Designing a minibinder against the putative acetyltransferase EpsM

The binder covers a surface of EpsM, a putative acetyltransferase from Bacillota, made up of a helix with several acidic side chains, a short strand and neighbouring loops. The target sequence may represent one domain of the protein.

Target sequence: MKNIVIVGAGGHGRVILDILLAMKKNCQLNILGFIDDASFGEVLGYKILGKVEDLKDLKAEYGEIFAVPAIGDNFTRERVVKRLESLGINLFTAIHPTAVIGGNVTIEDGTVVMACAVINNSARIGKAVIINTSAVVEHDNVLGDYVHISPGAHLAGNVAIGDYSHVGTGANIIPGINIGKNVTVGAGSTVIRDVEDNAVAVGVPARVIKYK

Starting binder, 93 residues: HRPLTLADLRARAANLAELVASFARVEPLYVRIQTRHIREAGRRVTRRDYRRLRSDKPKRAARKFREFQAALRAGDERRARELYDEIMRGMGR

Here is the predicted structure of the unmutated complex.
Amino acid sequence: MKNIVIVGAGGHGRVILDILLAMKKNCQLNILGFIDDASFGEVLGYKILGKVEDLKDLKAEYGEIFAVPAIGDNFTRERVVKRLESLGINLFTAIHPTAVIGGNVTIEDGTVVMACAVINNSARIGKAVIINTSAVVEHDNVLGDYVHISPGAHLAGNVAIGDYSHVGTGANIIPGINIGKNVTVGAGSTVIRDVEDNAVAVGVPARVIKYK
Amino acid sequence: HRPLTLADLRARAANLAELVASFARVEPLYVRIQTRHIREAGRRVTRRDYRRLRSDKPKRAARKFREFQAALRAGDERRARELYDEIMRGMGR
Repeated sequence: MKNIVIVGAGGHGRVILDILLAMKKNCQLNILGFIDDASFGEVLGYKILGKVEDLKDLKAEYGEIFAVPAIGDNFTRERVVKRLESLGINLFTAIHPTAVIGGNVTIEDGTVVMACAVINNSARIGKAVIINTSAVVEHDNVLGDYVHISPGAHLAGNVAIGDYSHVGTGANIIPGINIGKNVTVGAGSTVIRDVEDNAVAVGVPARVIKYK
Repeated sequence: HRPLTLADLRARAANLAELVASFARVEPLYVRIQTRHIREAGRRVTRRDYRRLRSDKPKRAARKFREFQAALRAGDERRARELYDEIMRGMGR
């Protein structure tokens, strides 16, 4: 039985709770509650137990604690993950049971795969990645750490996405494209050329409109 | 999604016992953490604070679990299934 906390009590945290509840049908999970530095009270009947630093008390009581980082912003999610790791808290990878995962796929710790997402053969998914609702990560894709593939985004085969990049809602990336680090692909965009580090690319076809 | 049989419920009884016990352990821990936060903010912890922070949900879950065990011993499948669902919902499933 794994003791799970959800780190982040906002909307993303509630969606992750839904994933964990769906997983409980086939997995032995104990959802202790939420952790949030700014919020108090309860979320959907689960207590906001305390702040990240209070996980030391939970770990002392329960022994091994697993955390799902429920933070949408990529750099903020990295900072929270580093705090969790400094406390000896393990990351939990939450995969919705309706997600379709192909053969020879690797998924690193702390990644969340939402309902109806598809991850096809030989894809490699980094640490604390968000594969959001109905996103498609095709064969031989390589996603770095702290990447966010937004709802309904479609990556074709052999696409690479660098660390901290965000592929916006409903965006499309054609086969063989390399997206750099810390790139934002605007919602609904169609990417037909490589996008260099720190770029913001939008449109159909997508073009770089600024650098971060 | 077929209803759980008596055999299914018996097979899940040990896991449910562990969940109910763990749920009961969260209560005093939550109270301890929250009262520490109050003191760190420079305020005294009052009886009203304890009343706000405490919940009888864990005690209710434990009582229903004892009834669930009794229903299993009696072979009362419908009652055992109802209690199982009630306990799970009361803990947030």

All structures and binding effects here come from computation, not measurement. Each mutant is built on, and compared with, the best design so far, called the parent sequence.

Mutant 1. What do I33T and H37Y do in the binder's first helix? Prediction: The mutant ranks far lower, with no reliable bound structure. In the parent sequence, Ile33 lies against target Asp54 and Asp57, while His37 rests on target Lys51 and hydrogen-bonds to Asp54. Shrinking one side chain and enlarging the other may spoil this fit, though their effects cannot be separated.

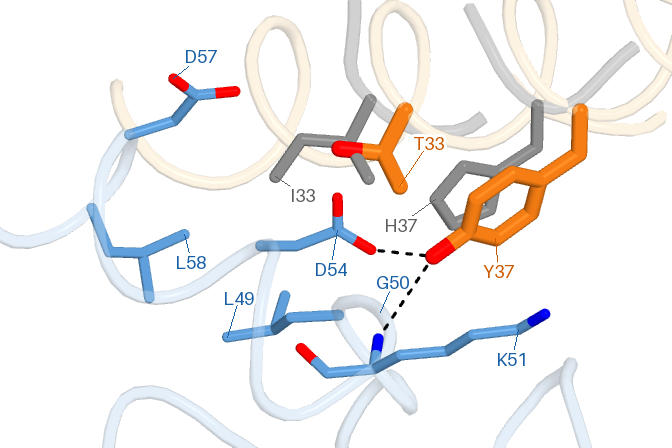
I33T and H37Y near target Lys51, Asp54 and Asp57, with old side chains gray, new ones orange and target residues blue. The close-ups each come from a single predicted structure, whose polar contacts are dashed; the discussion ignores those that don't recur across predictions.

Mutant 2. How does E18V in helix 1 fare with S55W in a loop? Prediction: Binding is far less likely, and the model cannot place the binder with confidence. Binder Glu18 originally leans on target Met1, and Ser55 has no regular partner. These sparse contacts do not explain so large a loss.

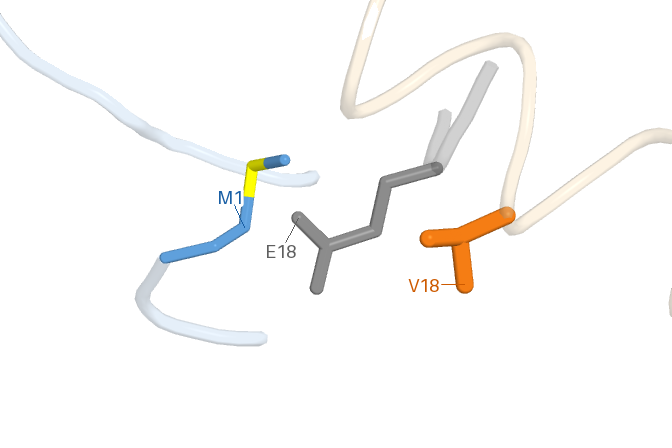
E18V beside target Met1, with the mutant laid onto the earlier design's pose.

Mutant 3. What follows from V26I in helix 1 and E86Q in helix 4? Prediction: The pair is predicted to improve binding and is carried forward. Binder Val26 only grazes target Leu32, Leu49 and Tyr62, whereas Ile26 packs against all three, although binder Leu29 loses Tyr62. Position 86 makes no lasting target contact either way. Better filling of a hydrophobic patch is plausible, but V26I is not tested alone.

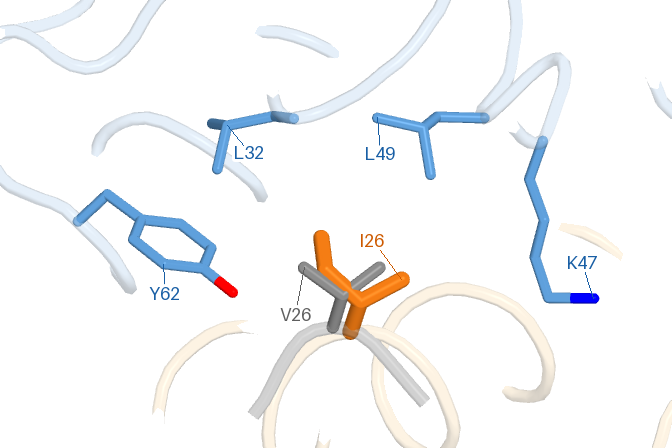
V26I with target Leu32, Leu49 and Tyr62.

Mutant 4. What happens with L29H in helix 1? Prediction: It ranks far below the parent sequence, and its placement becomes uncertain. Binder Leu29 sits against target Asp57, Leu58 and Glu61. A rigid, polar ring probably matches Leu58 and the carbon stems of those acids less well than leucine does.

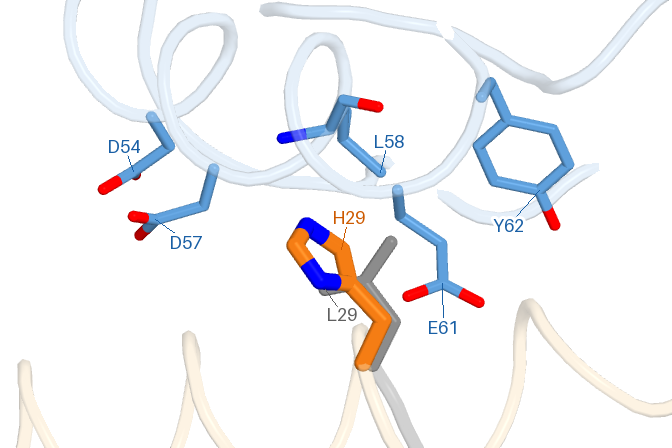
L29H with target Asp57, Leu58 and Glu61.

Mutant 5. What is the effect of I26Y with R93V at the binder's C-terminus? Prediction: The model finds binding much less likely and offers no dependable complex. Tyrosine may be too bulky for the space Ile26 fills among target Leu32, Leu49 and Tyr62. R93V removes a positive charge near target Lys24, but also replaces a residue touching target Tyr46 and the Ile31 backbone, so either substitution could contribute.

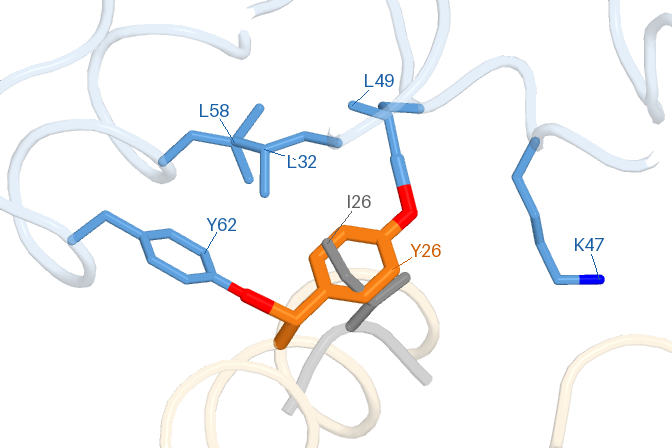
I26Y with target Leu32, Leu49 and Tyr62.

Mutant 6. How does M88E in helix 4 compare? Prediction: It ranks higher and becomes the parent sequence. Binder Met88 has no persistent target contact, while Glu88 just reaches target Lys24, suggesting a favorable charge attraction. Binder Arg25 also gains a hydrogen bond to the target Glu61 backbone. Meanwhile, binder Glu18 loosens from target Met1, and Arg93 leaves target Ile31 and Tyr46.

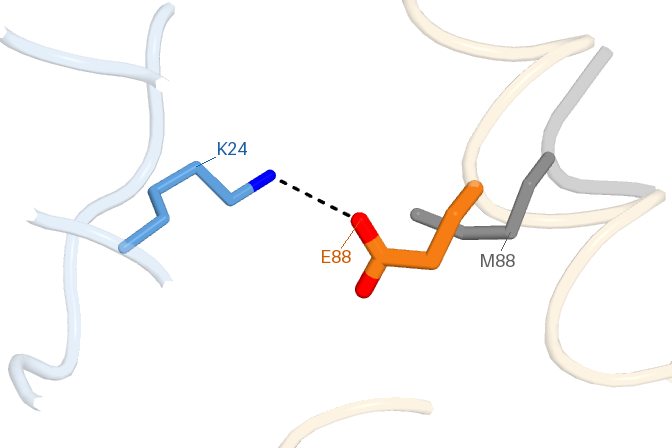
M88E beside target Lys24.

Mutant 7. What comes of K57P in helix 3 together with E88Y? Prediction: The substitutions are predicted to impair binding severely, leaving no trustworthy pose. Binder Lys57 only brushes target Glu42 and Gly45, but proline could disrupt its helix. Tyr88 also gives up the negative charge near target Lys24.

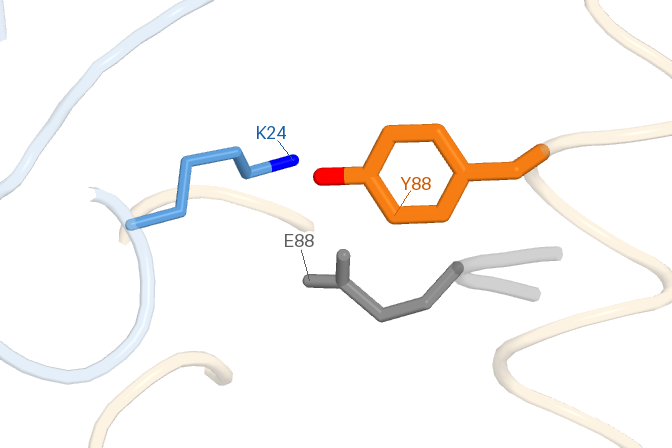
E88Y beside target Lys24, with the mutant laid onto the earlier design's pose.

Mutant 8. How do I26K and Y30D in helix 1 perform? Prediction: The ranking falls steeply, and no bound arrangement is convincing. In the parent sequence, Ile26 contacts target Leu49 and Tyr62, and Tyr30 covers target Lys47 and Leu49. Burying charges against this largely nonpolar surface is probably costly.

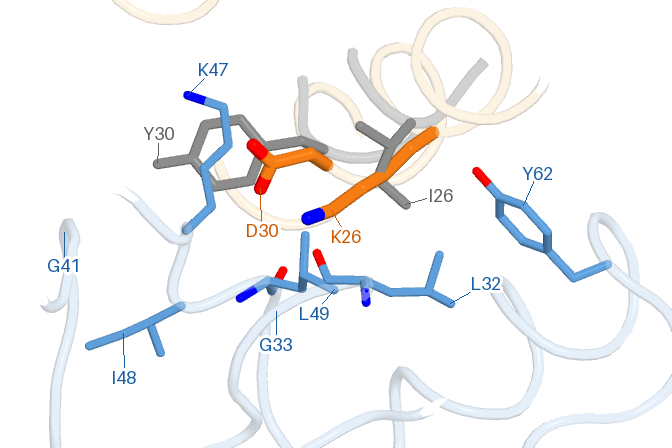
I26K and Y30D near target Lys47, Leu49 and Tyr62, with the mutant laid onto the earlier design's pose.

Mutant 9. What about L19K and L29A, both in helix 1? Prediction: This mutant is much less likely to bind, by the model. Binder Lys19 keeps target Met1 but loses the leucine's contact with Asn30. Ala29 hardly reaches target Leu58 and no longer meets Asp57 or Glu61. New contacts from binder Ile26 and Ile33 apparently cannot make up for the lost packing.

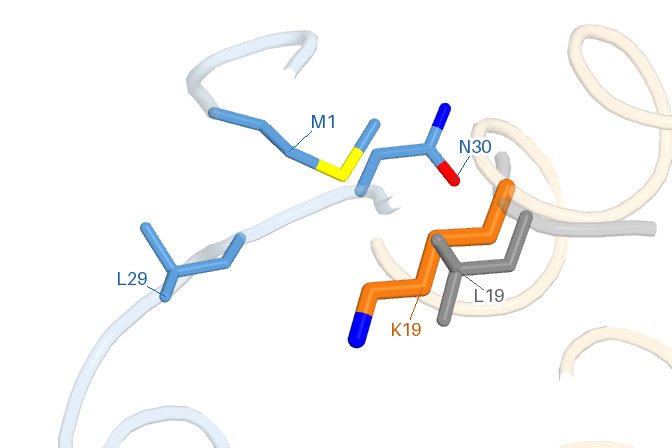
L19K with target Met1 and Asn30.

Mutant 10. What does S22N do in helix 1? Prediction: It ranks much lower. Binder Ser22 hydrogen-bonds to target Asn30 and Tyr62, and its backbone also bonds to Tyr62. Asn22 merely rests against Asn30, while binder Asn15 and Leu19 lose target Met1 and Glu18 picks it up. The site seems to need serine's short reach.

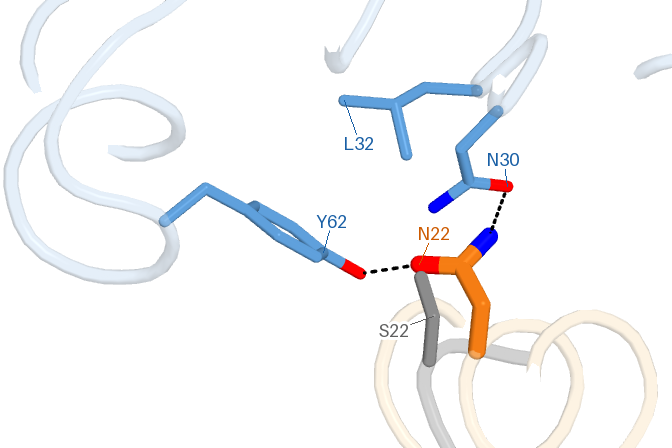
S22N with target Asn30 and Tyr62.

Mutant 11. And S22F at the same position? Prediction: A large loss of binding is predicted, with no well-defined complex. Phenylalanine cannot make serine's side-chain hydrogen bonds to target Asn30 and Tyr62, and its ring probably crowds them.

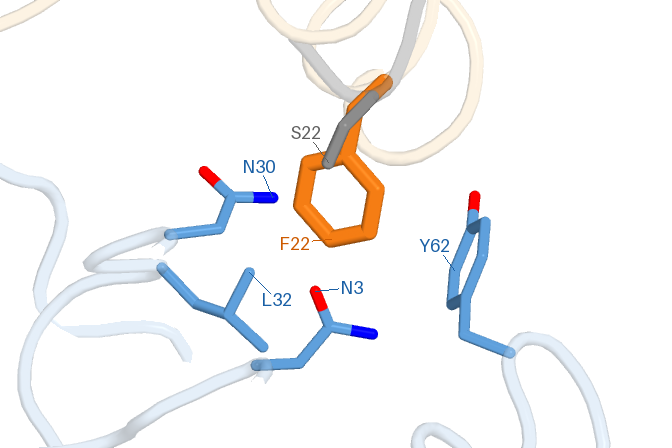
S22F with target Asn30 and Tyr62.

Mutant 12. How does S22D fare alongside I26V? Prediction: The combination ranks far lower. Binder Asp22 hydrogen-bonds to target Asn30 but not Tyr62, and Val26 makes only glancing contact with target Leu32, Leu49 and Tyr62. Both substitutions may matter. Neither modelled replacement for Ser22 preserves its bonds to Tyr62.

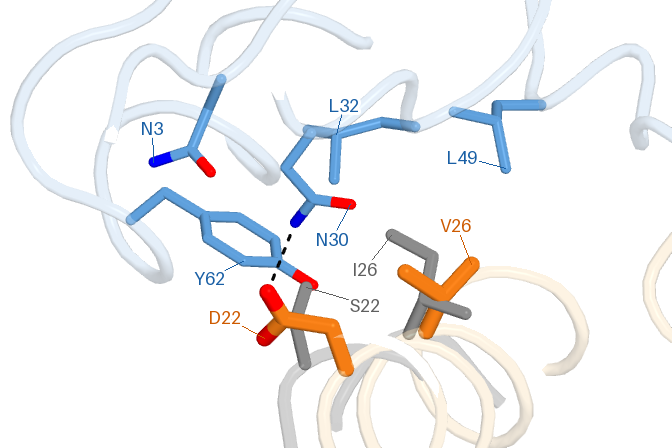
S22D and I26V with target Asn30, Leu32, Leu49 and Tyr62.

Mutant 13. What results from R12M and R25F in helix 1? Prediction: Predicted binding is strongly impaired. Binder position 12 loses only a faint contact with target Lys25. Phe25 still lies against target Glu61 and Tyr62, but lacks arginine's salt bridge and hydrogen bond to Glu61, and binder Ser22 loses a bond to Tyr62. A new salt bridge from binder Arg32 to Glu61 seems insufficient to compensate.

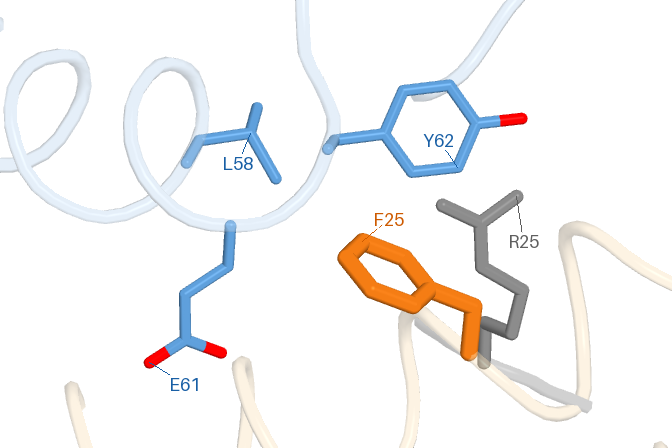
R25F with target Glu61 and Tyr62.

Mutant 14. How do R25Q and Q34I in helix 1 compare? Prediction: Together they rank far beneath the parent sequence. Binder Gln25 keeps target Tyr62 and the hydrogen bond to the Glu61 backbone, but not the salt bridge. Ile34 meets target Phe40 and gives up glutamine's bond to the Leu49 backbone. Both replacements for Arg25 lack its charge, which hints at its value, though neither is tested alone.

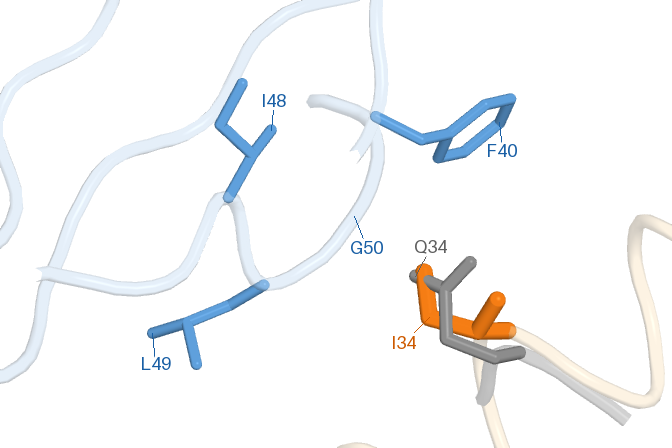
Q34I with target Phe40 and Leu49.

Mutant 15. What is the result of E18L with K57A? Prediction: Binding is less likely, by the model, though the drop is not a large one. Binder Leu18 presses on target Met1, which Glu18 only skims, but binder Asn15 loses that contact. Ala57 drops lysine's light contacts with target Glu42 and Gly45. These small exchanges offer no clear cause.

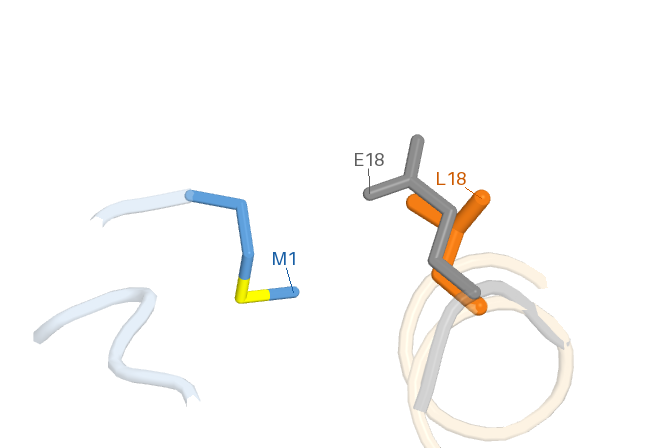
E18L beside target Met1.

Mutant 16. What do L19F and R93E produce? Prediction: The pair is predicted to impair binding greatly. Binder Phe19 leaves target Met1 and Asn30 and only grazes Lys24 and Tyr46, while Glu93 loses arginine's contact with target Leu44. Binder Ser22 also loses its bonds to target Tyr62, suggesting that this end of helix 1 shifts.

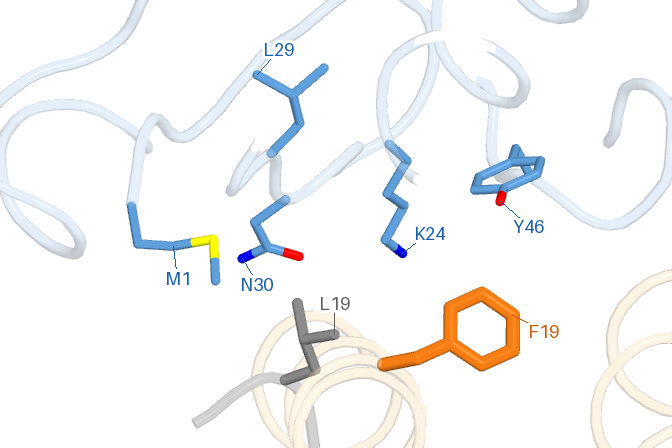
L19F with target Met1, Lys24, Asn30 and Tyr46.

Mutant 17. What happens with E27N and P28R in helix 1? Prediction: The mutant ranks higher, and both substitutions are kept. Binder position 27 stays at the fringe of target Lys47, and position 28 has no steady partner, so any benefit is probably indirect. Removing proline may regularize the helix, and added positive charge may suit the acidic surface. Binder Ile26 gains target Leu32 and Arg32 forms a salt bridge with target Glu61, while Arg25 loses its bond to that residue's backbone and His37 leaves target Lys51.

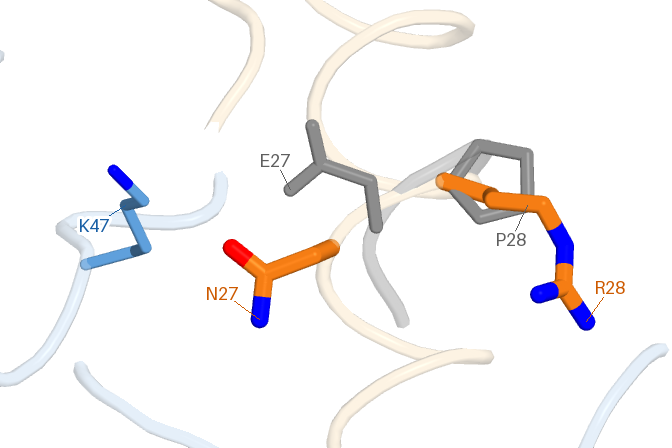
E27N and P28R near target Lys47.

Mutant 18. How does N15S in helix 1 fare? Prediction: It ranks about level with the parent sequence, which is retained. Binder Asn15 packs against target Met1, whereas Ser15 lightly touches target Met1 and Gln28. This edge contact appears to matter little.

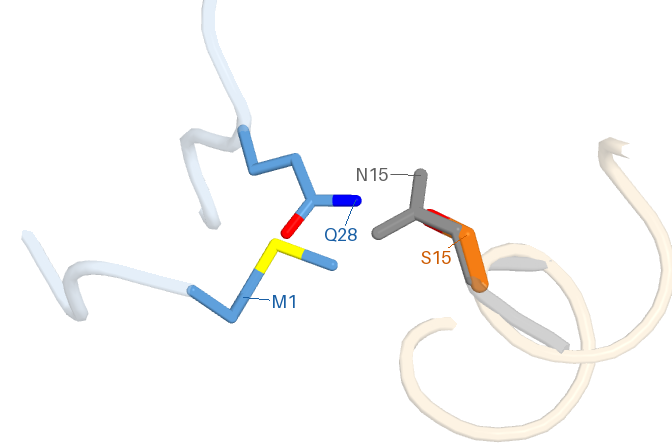
N15S with target Met1 and Gln28.

The best design overall is mutant 17, carrying V26I, E27N, P28R, E86Q and M88E. It ranks far above the start, and its interface is modelled with confidence.

Final sequence: HRPLTLADLRARAANLAELVASFARINRLYVRIQTRHIREAGRRVTRRDYRRLRSDKPKRAARKFREFQAALRAGDERRARELYDQIERGMGR

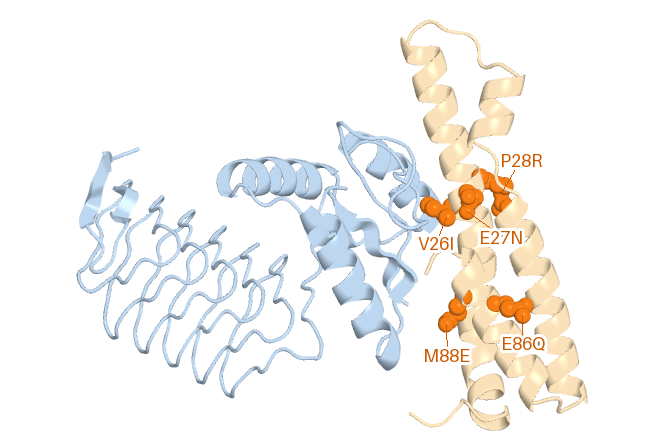
The final complex, with the target pale blue, the binder pale orange and side chains that differ from the start as orange spheres.

For this target, the predictions favor an interface carried by one helix. At its core, binder Ile26, Leu29 and Tyr30 cover target Leu32, Leu49, Leu58 and Tyr62, with medium-sized aliphatic side chains preferred at 26 and 29. At one end, binder Leu19 meets target Met1 and Asn30, and the small, polar Ser22 bonds to Asn30 and Tyr62. At the other, binder Ile33 packs along the target helix and Gln34 bonds to the target Leu49 backbone. Binder Arg25, Arg32, Arg36 and His37 complement target Asp54, Asp57 and Glu61, and an acid at binder position 88 suits the neighbourhood of target Lys24.

The predictions argue against enlarging Ser22 or replacing Leu29 with histidine. Less certainly, because these changes come in pairs, they also disfavor charge or a bulky ring at 26, an acid at 30, losing the charge at 25, and proline within the binder's helices.